A binder for this site on CheY, a chemotaxis response regulator from Selenomonas, faces a mixed chemical problem. An exposed strand edge offers backbone hydrogen bonds, while the helices on either side present hydrophobic side chains interspersed with acids and lysines. The candidate here is an 88-residue minibinder.

Target sequence: MKILLAEDDRLSRDFLEGFMKVYGDCDSAADGMEAIDNVLESMKMHEPYGLLCLDLMLPKVDGLKVLEIVRRLEEQYHVPAAERMRVIIMTAIADVNVIDQAFKLGCDAYASKPIDTEKIQKVMADLGLAQ

Starting binder sequence: MRRKLIREIKKVLKKHGAKYKIEVKGSGLKIIISKDGLSKKTVQKIEKEILEAVMKIAGKINTIDRQVDEENNEVILIYNLPGLDEDN

Predicted starting complex, target first:
């Protein structure tokens, strides 16, 4: 499984990669523009990501906008709903309207920061992605 | 807080006429909601109102998972709530 980690803080990104590499090959994006570019490139190469770990607080293009755009890209490429990239929001934001909007835009899970091994393992298991 | 939270979630579900199951284990809260007889807009409203109740009463949420069981026409909401273990 290909995994994209969209997080602007290098230490947080490196830490998250350490967890996630047991689940698949990890690419990183330091801002929202890079995240979108990586997703688009992966679709053009017919090697789509299976999982996006997405911080809402990203430079250039914020995480909710990234989510909206990547879901539109999947529609444009006629990706069936059952084959869509799984999206885990990982953020410090604790606002009902923001969380609700993320799920309406099509994320699959939300995890509050700080992220730890236990949270990741549980979310991966609940999504059926654990091995 | 467990009794209060479950009572408020039941109020939301009953207000909209939803059939449901609620399961609690440790810090985990699982809510299974039948979509039968409900519009998409009503289901989304139920989900938002449950989230509001959880945030108001539990305070902190570690994780939220949302799943759709198309075979049974259900939405499954799974919350991990640190404070849920500490109540009777």
């Amino acid at each position: 499984m290909k995994i994209l980690l969209a997080e602007d803080d290098r230490l947080s990104r490196d830490f998250l990669e350490g967890f996630m590499k047991v689940y698949g090959d990890c690419d990183s994006a330091a801002d929202g523009m890079e995240a979108i570019d990586n997703v688009l490139e992966s679709m053009k190469m017919h090697e789509p990501y299976g999982l996006l770990c997405l911080d809402l607080m990203l430079p250039k293009v914020d995480g909710l906008k990234v989510l909206e755009i990547v879901r539109r890209l999947e529609e444009q490429y006629h990706v069936p709903a059952a084959e869509r990239m799984r999206v885990i929001i990982m953020t410090a934001i604790a606002d009902v309207n923001v969380i609700d909007q993320a799920f309406k835009l099509g994320c699959d899970a939300y995890a509050s920061k700080p992220i730890d091994t236990e949270k990741i393992q549980k979310v991966m298991a609940d999504l059926g992605l654990a091995q | 807080m467990r009794r209060k939270l479950i009572r408020e979630i039941k109020k939301v579900l009953k207000k909209h006429g939803a059939k449901y199951k609620i399961e609690v284990k440790g810090s985990g809260l699982k809510i299974i909601i039948s979509k039968d007889g409900l519009s998409k807009k009503t289901v989304q409203k139920i989900e938002k109102e449950i989230l509001e109740a959880v945030m108001k009463i539990a305070g902190k949420i570690n994780t939220i998972d949302r799943q759709v069981d198309e075979e049974n026409n259900e939405v499954i909401l799974i919350y991990n709530l640190p404070g849920l273990d500490e109540d009777n």

Binder strand 3 pairs with the target backbone at D108, Y110 and S112, and binder helix 2 lies against the target helix running from N97 to K104. Binder strand 4 sits near the target helix bearing K122 and D126.

All structures and outcomes are computed rather than measured, with each effect judged by how a structure prediction model scores the interface. Each variant is made from the baseline, the best design so far, which at first is the starting binder.

## Position 48

What follows from changing K to A at position 48, in helix 2? The variant underperforms badly in silico and is set aside. In the baseline, K48 hydrogen-bonds to target N97 and rests against target D100. Alanine has neither the reach nor the polar tip to do this, which may explain why the model can no longer place the binder with confidence.

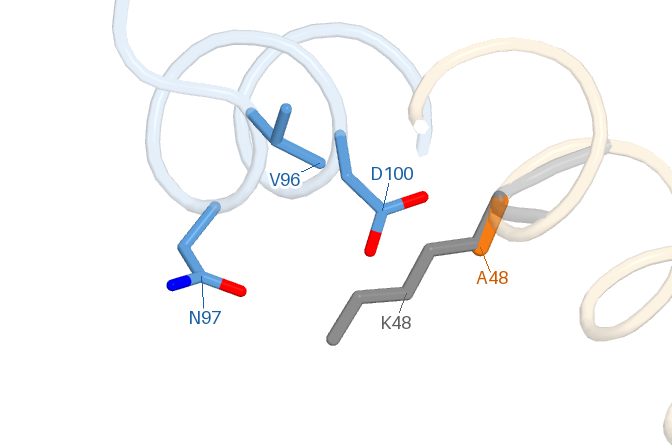
K to A at position 48, overlaid on the baseline pose, with the old side chain gray, the new one orange, and target V96, N97 and D100 blue. Each close-up shows one of several predicted models, with close polar atoms joined by dashes; the discussion ignores those that don't recur across predictions.

## A ring at position 51

How does helix 2 respond to L to Y at position 51? The modelled interface deteriorates sharply, so leucine stays. L51 nestles among target V96, I99 and D100, whereas the tyrosine variant has no reliable docking arrangement. A larger side chain ending in a hydroxyl probably fits poorly into this mostly hydrophobic patch.

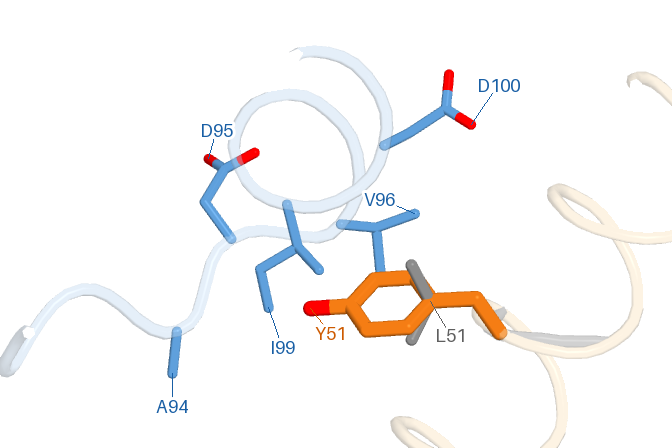
L to Y at position 51, overlaid on the baseline pose near target V96, I99 and D100.

## A charge at position 51

What about L to K at position 51? This variant is far inferior by the score and is also dropped. Lysine could in principle pair with target D100, but no convincing complex emerges. The likely cost is putting a charge where leucine covers target V96 and I99.

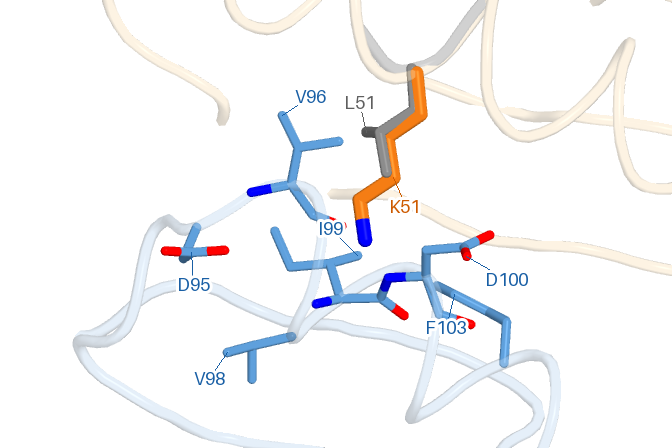
L to K at position 51, overlaid on the baseline pose near target V96, I99, D100 and F103.

## Position 61

What does I to R at position 61 do in the loop before strand 3? It underperforms by a wide margin in silico, leaving the baseline in place. I61 makes a backbone hydrogen bond to target S112, while R61 only grazes target K122. Binder M55 also loses touch with target D95, and binder N62 with target K119, suggesting that arginine disturbs how this whole region is seated.

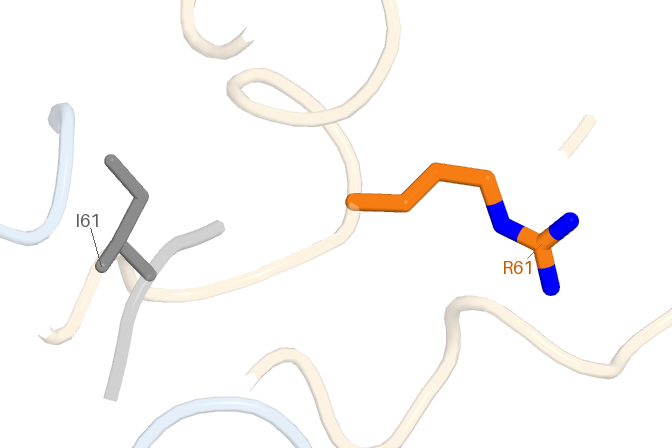
I to R at position 61, with the old binder overlaid on the new pose and no target residue close enough to draw.

## Positions 55, 63 and 65

What happens when M to L at position 55, T to F at position 63 and D to P at position 65 come together? The modelled interface deteriorates severely, and the set is not kept. In the baseline, M55 of helix 2 lies over target A94, D95, V96 and I99. On strand 3, T63 meets target A111, K119 and V123, and D65 meets target D126.

The variant's placement is too uncertain to read contacts from. Phenylalanine may crowd its site and proline may distort the pairing strand, but this variant cannot separate the substitutions.

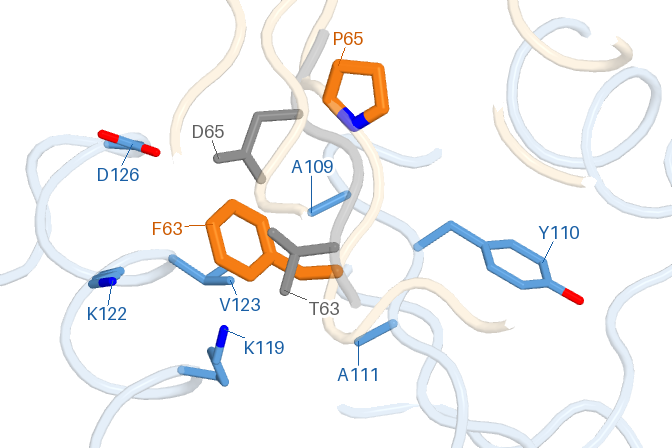
T to F at position 63 and D to P at position 65, with target A111, K119, V123 and D126.

## Position 66

How does R to F at position 66, on strand 3, fare? By the score it is greatly inferior, and arginine remains. R66 leans on target F103 while its backbone pairs with that of target D108. An aromatic partner for F103 looks reasonable, yet the model finds no trustworthy pose. Arginine's flexibility, or its charge near the acidic D108, may be what matters.

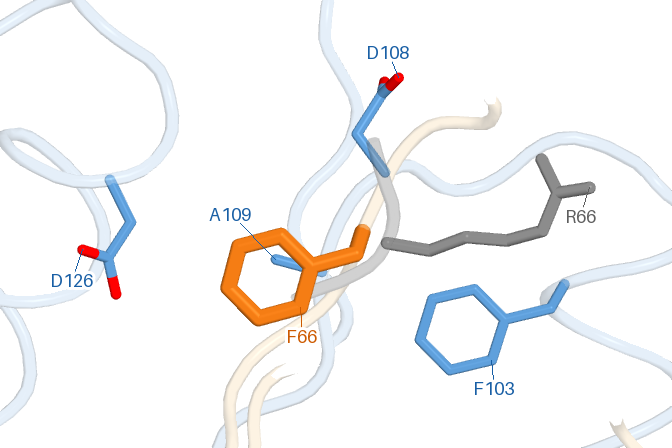
R to F at position 66, overlaid on the baseline pose with target F103, D108, A109 and D126.

## Position 55

What does M to L at position 55 do alone? It outperforms the starting binder in silico and becomes the baseline. Where methionine spreads across target A94, D95, V96 and I99, leucine touches just V96. Elsewhere, binder K48 picks up target V96 and binder N80 loses target K122.

These contacts do not readily explain the gain, though a less flexible hydrophobic side chain may settle more easily. The result also points to the strand substitutions as the likely trouble in the earlier triple variant.

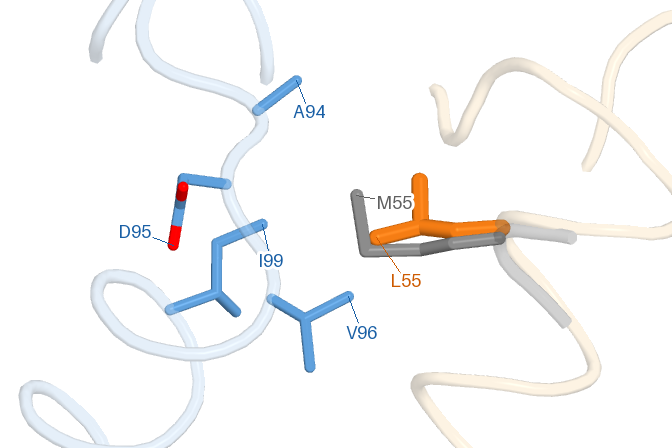
M to L at position 55, with target A94, D95, V96 and I99.

## Position 63

How does strand 3 take T to H at position 63? The modelled interface deteriorates markedly, so threonine is retained. Histidine still meets target A111 and V123, but touches target K122 in place of K119. The space against this target helix seems to suit a small, strand-favoring residue, a reading that also fits the earlier variant with phenylalanine here.

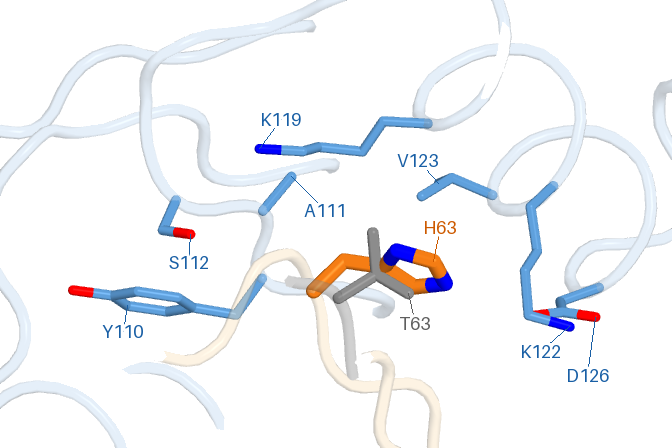
T to H at position 63, with target A111, K119, K122 and V123.

## Position 65

What comes of D to E at position 65, further along the same strand? The variant is superior by the score and is carried forward. Both acids lie against target D126, like charge beside like charge, but glutamate also reaches target V123. Its extra methylene plausibly adds hydrophobic contact and gives the carboxylate more freedom to adjust.

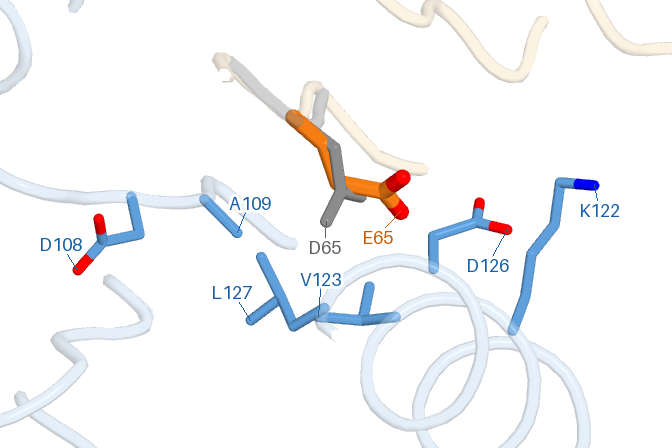
D to E at position 65, with target A109, V123, D126 and L127.

## Positions 65, 78 and 80

What is the joint effect of E to T at position 65, I to K at position 78 and N to E at position 80? The modelled interface improves, and all three enter the baseline. T65 keeps contact with target V123 and D126, adds target A109, and removes a negative charge from beside D126. On strand 4, K78 forms a salt bridge with D126, which isoleucine only brushed.

E80 looks less favorable, since it sits near the acidic target E118, whereas N80 in the outgoing baseline touches target K122. Better charge matching around D126 is a possible explanation, but no single substitution can be given the credit.

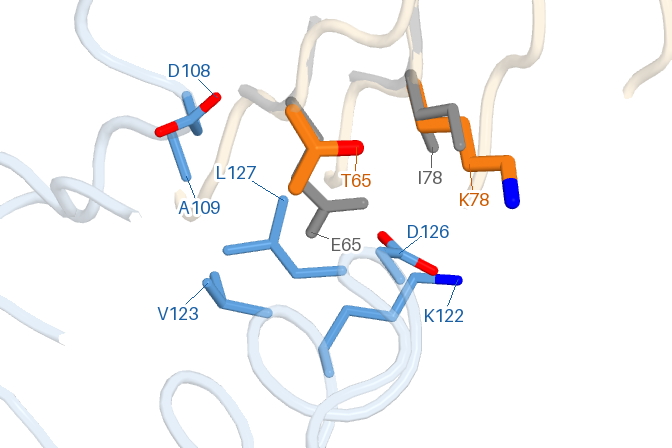
E to T at position 65 and I to K at position 78, with target A109, K122, V123 and D126.

## Position 56

Does K to E at position 56, a charge reversal in helix 2, make a difference? The score is about the same, and the baseline keeps lysine. Neither side chain has a lasting contact with the target, which is consistent with a position outside the interface.

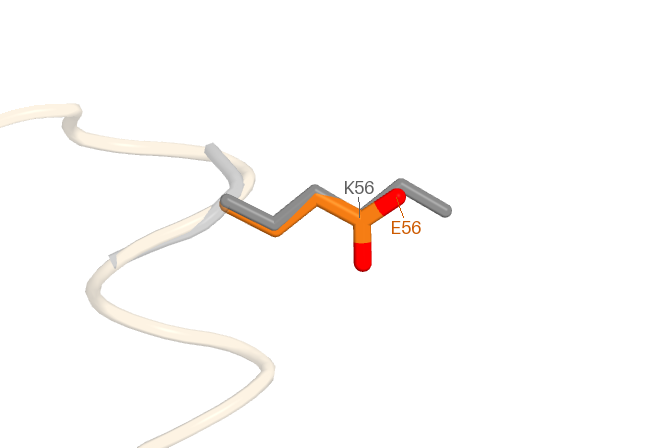
K to E at position 56, with no target residue close enough to draw.

## Positions 51, 64 and 67

How do L to F at position 51, I to N at position 64 and Q to D at position 67 work together? The combination underperforms in silico and is discarded. F51 keeps target V96 and I99 but exchanges D100 for Y110. On strand 3, N64 preserves the backbone pairing with target Y110, though it sets a polar amide against that residue and target F103. D67 gives up glutamine's hydrogen bond to the backbone of target D126 and merely skims target R86.

Elsewhere, binder L55 leaves target V96 as K48 gains it, binder E80 meets target K122, and binder K60 approaches the like-charged target K119. Poorer hydrophobic matching is a reasonable guess, but the individual effects are unresolved.

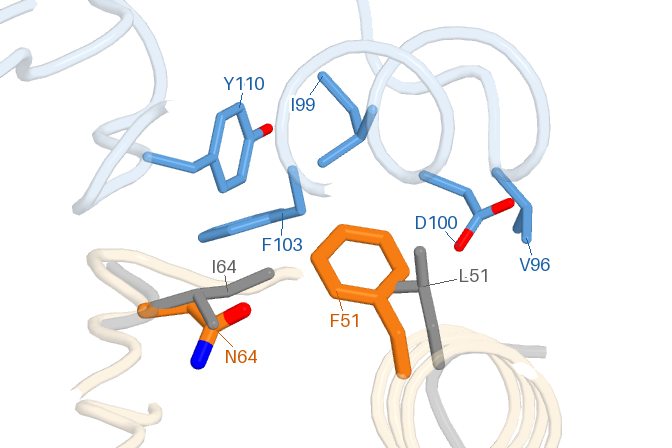
I to N at position 64 and L to F at position 51, with target V96, I99, D100, F103 and Y110.

## Position 80

What does E to Q at position 80 change? The variant runs level with the baseline in silico, so glutamate stays. Glutamine removes the like-charge pairing with target E118 and lies against target K122. That sounds helpful, but the flat result suggests that neither interaction weighs much.

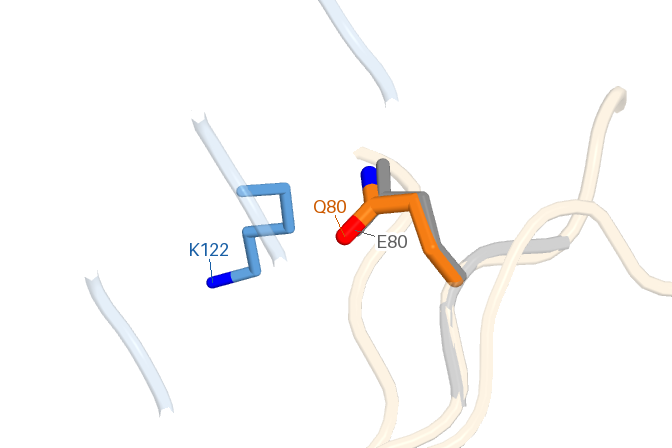
E to Q at position 80, with target K122.

## An amide at position 78

How does the design respond to K to N at position 78? The modelled interface is essentially as good as before, and the baseline stands. Asparagine still touches target D126 but cannot form the salt bridge. That bridge therefore appears dispensable, however attractive it looks in the structure.

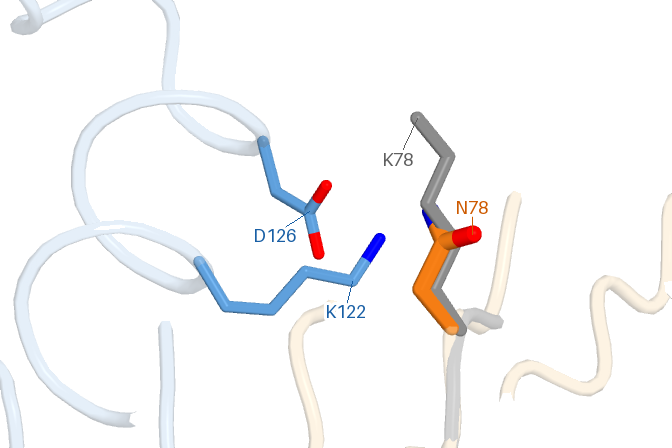
K to N at position 78, with target K122 and D126.

## An acid at position 78

And what of K to D at position 78? It too is comparable by the score, and lysine is kept. Aspartate rests against target D126, replacing a salt bridge with a like-charge pair at no evident cost. Positive, neutral and negative residues all score alike here, so lysine's charge is unlikely to explain the gain made when it entered alongside T65 and E80.

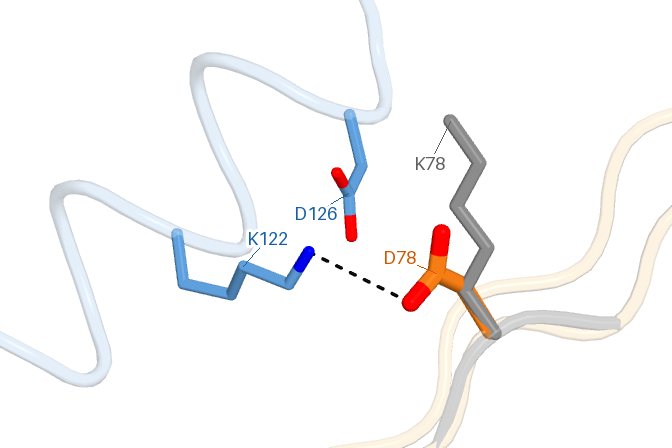
K to D at position 78, with target K122 and D126.

## Position 67

Where does Q to F at position 67 leave the design? It neither outperforms nor underperforms appreciably in silico, and is not adopted. The hydrogen bond to the backbone of target D126 disappears, and phenylalanine finds no consistent partner. This end of strand 3 apparently contributes little through its side chain.

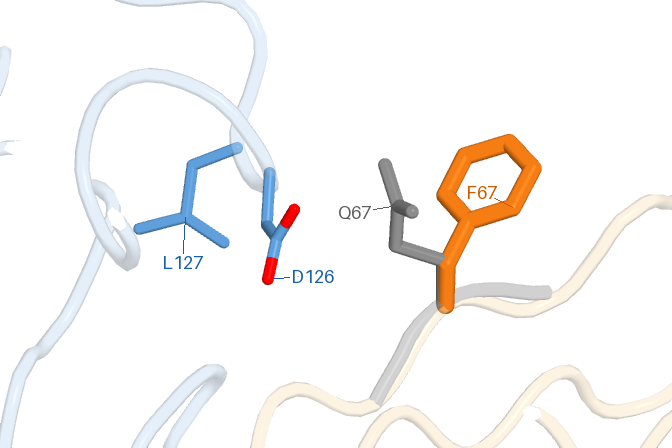
Q to F at position 67, with target D126 and L127.

## Position 52

What results from E to R at position 52, in helix 2? The score hardly moves, so the baseline is unchanged. Both residues lie against target V96. The contact probably uses the hydrocarbon stretch that they share, leaving the charge at the tip free to vary.

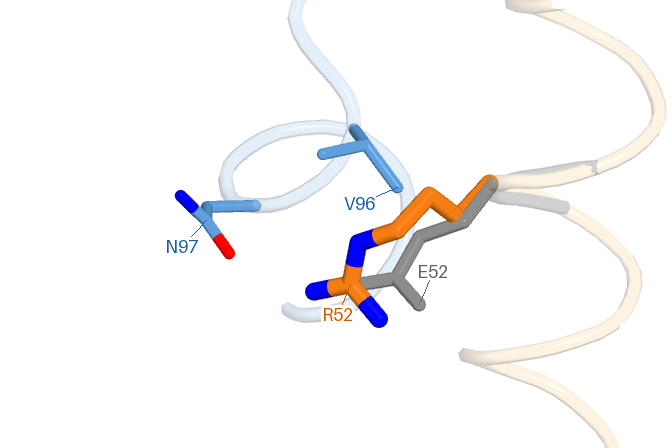
E to R at position 52, with target V96 and N97.

## Positions 44, 64 and 67

What do Q to E at position 44, I to M at position 64 and Q to E at position 67 amount to? The variant is on a par with the baseline by the score and is not taken up. In helix 2, E44 touches target K104 just as glutamine does. M64 retains target F103 and the backbone pairing with target Y110, but loses its packing against Y110. E67 trades the hydrogen bond for a glancing contact with target D126.

Binder T65 also parts from target V123, and binder K60 nears target K119. Methionine may be an adequate hydrophobic stand-in at position 64, although opposing effects could be cancelling.

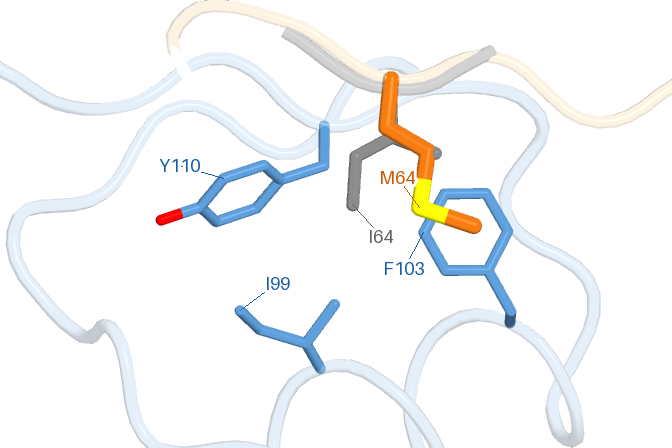
I to M at position 64, with target I99, F103 and Y110.

## The best design and what the site favors

The best design overall carries M to L at position 55, D to T at position 65, I to K at position 78 and N to E at position 80. It far outperforms the starting binder in silico, and its interface is predicted with confidence.

Its sequence is: MRRKLIREIKKVLKKHGAKYKIEVKGSGLKIIISKDGLSKKTVQKIEKEILEAVLKIAGKINTITRQVDEENNEVILKYELPGLDEDN

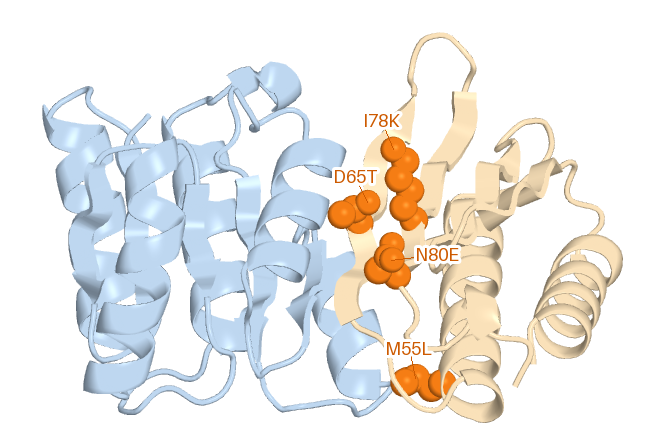
The whole final complex, with the target pale blue, the binder pale orange, and side chains that differ from the start as orange spheres.

The predictions favor a binder that pairs a strand with target D108, Y110 and S112, through the backbones of binder R66, I64 and N62, while a helix covers target V96 and I99. On that helix they favor leucine at positions 51 and 55, and a lysine at position 48 to reach target N97 and D100.

Along the binder's loop and strand, the preferred pattern is isoleucine at 61, a compact threonine at 63, probably a hydrophobic residue at 64 against target F103, and arginine at 66. At position 65, the better designs reach target V123, with glutamate or, in the best combination, threonine.

The changes to avoid are alanine at 48, a polar or charged tip at 51, arginine at 61, and rings at 63 or 66. Proline at 65 and asparagine at 64 are suspect, though each is seen only in combination. Binder positions 52, 56, 67, 78 and 80 tolerate the single substitutions tried, so predicted binding appears to depend more on a close fit along the paired strand and helix than on charge matching around the rim.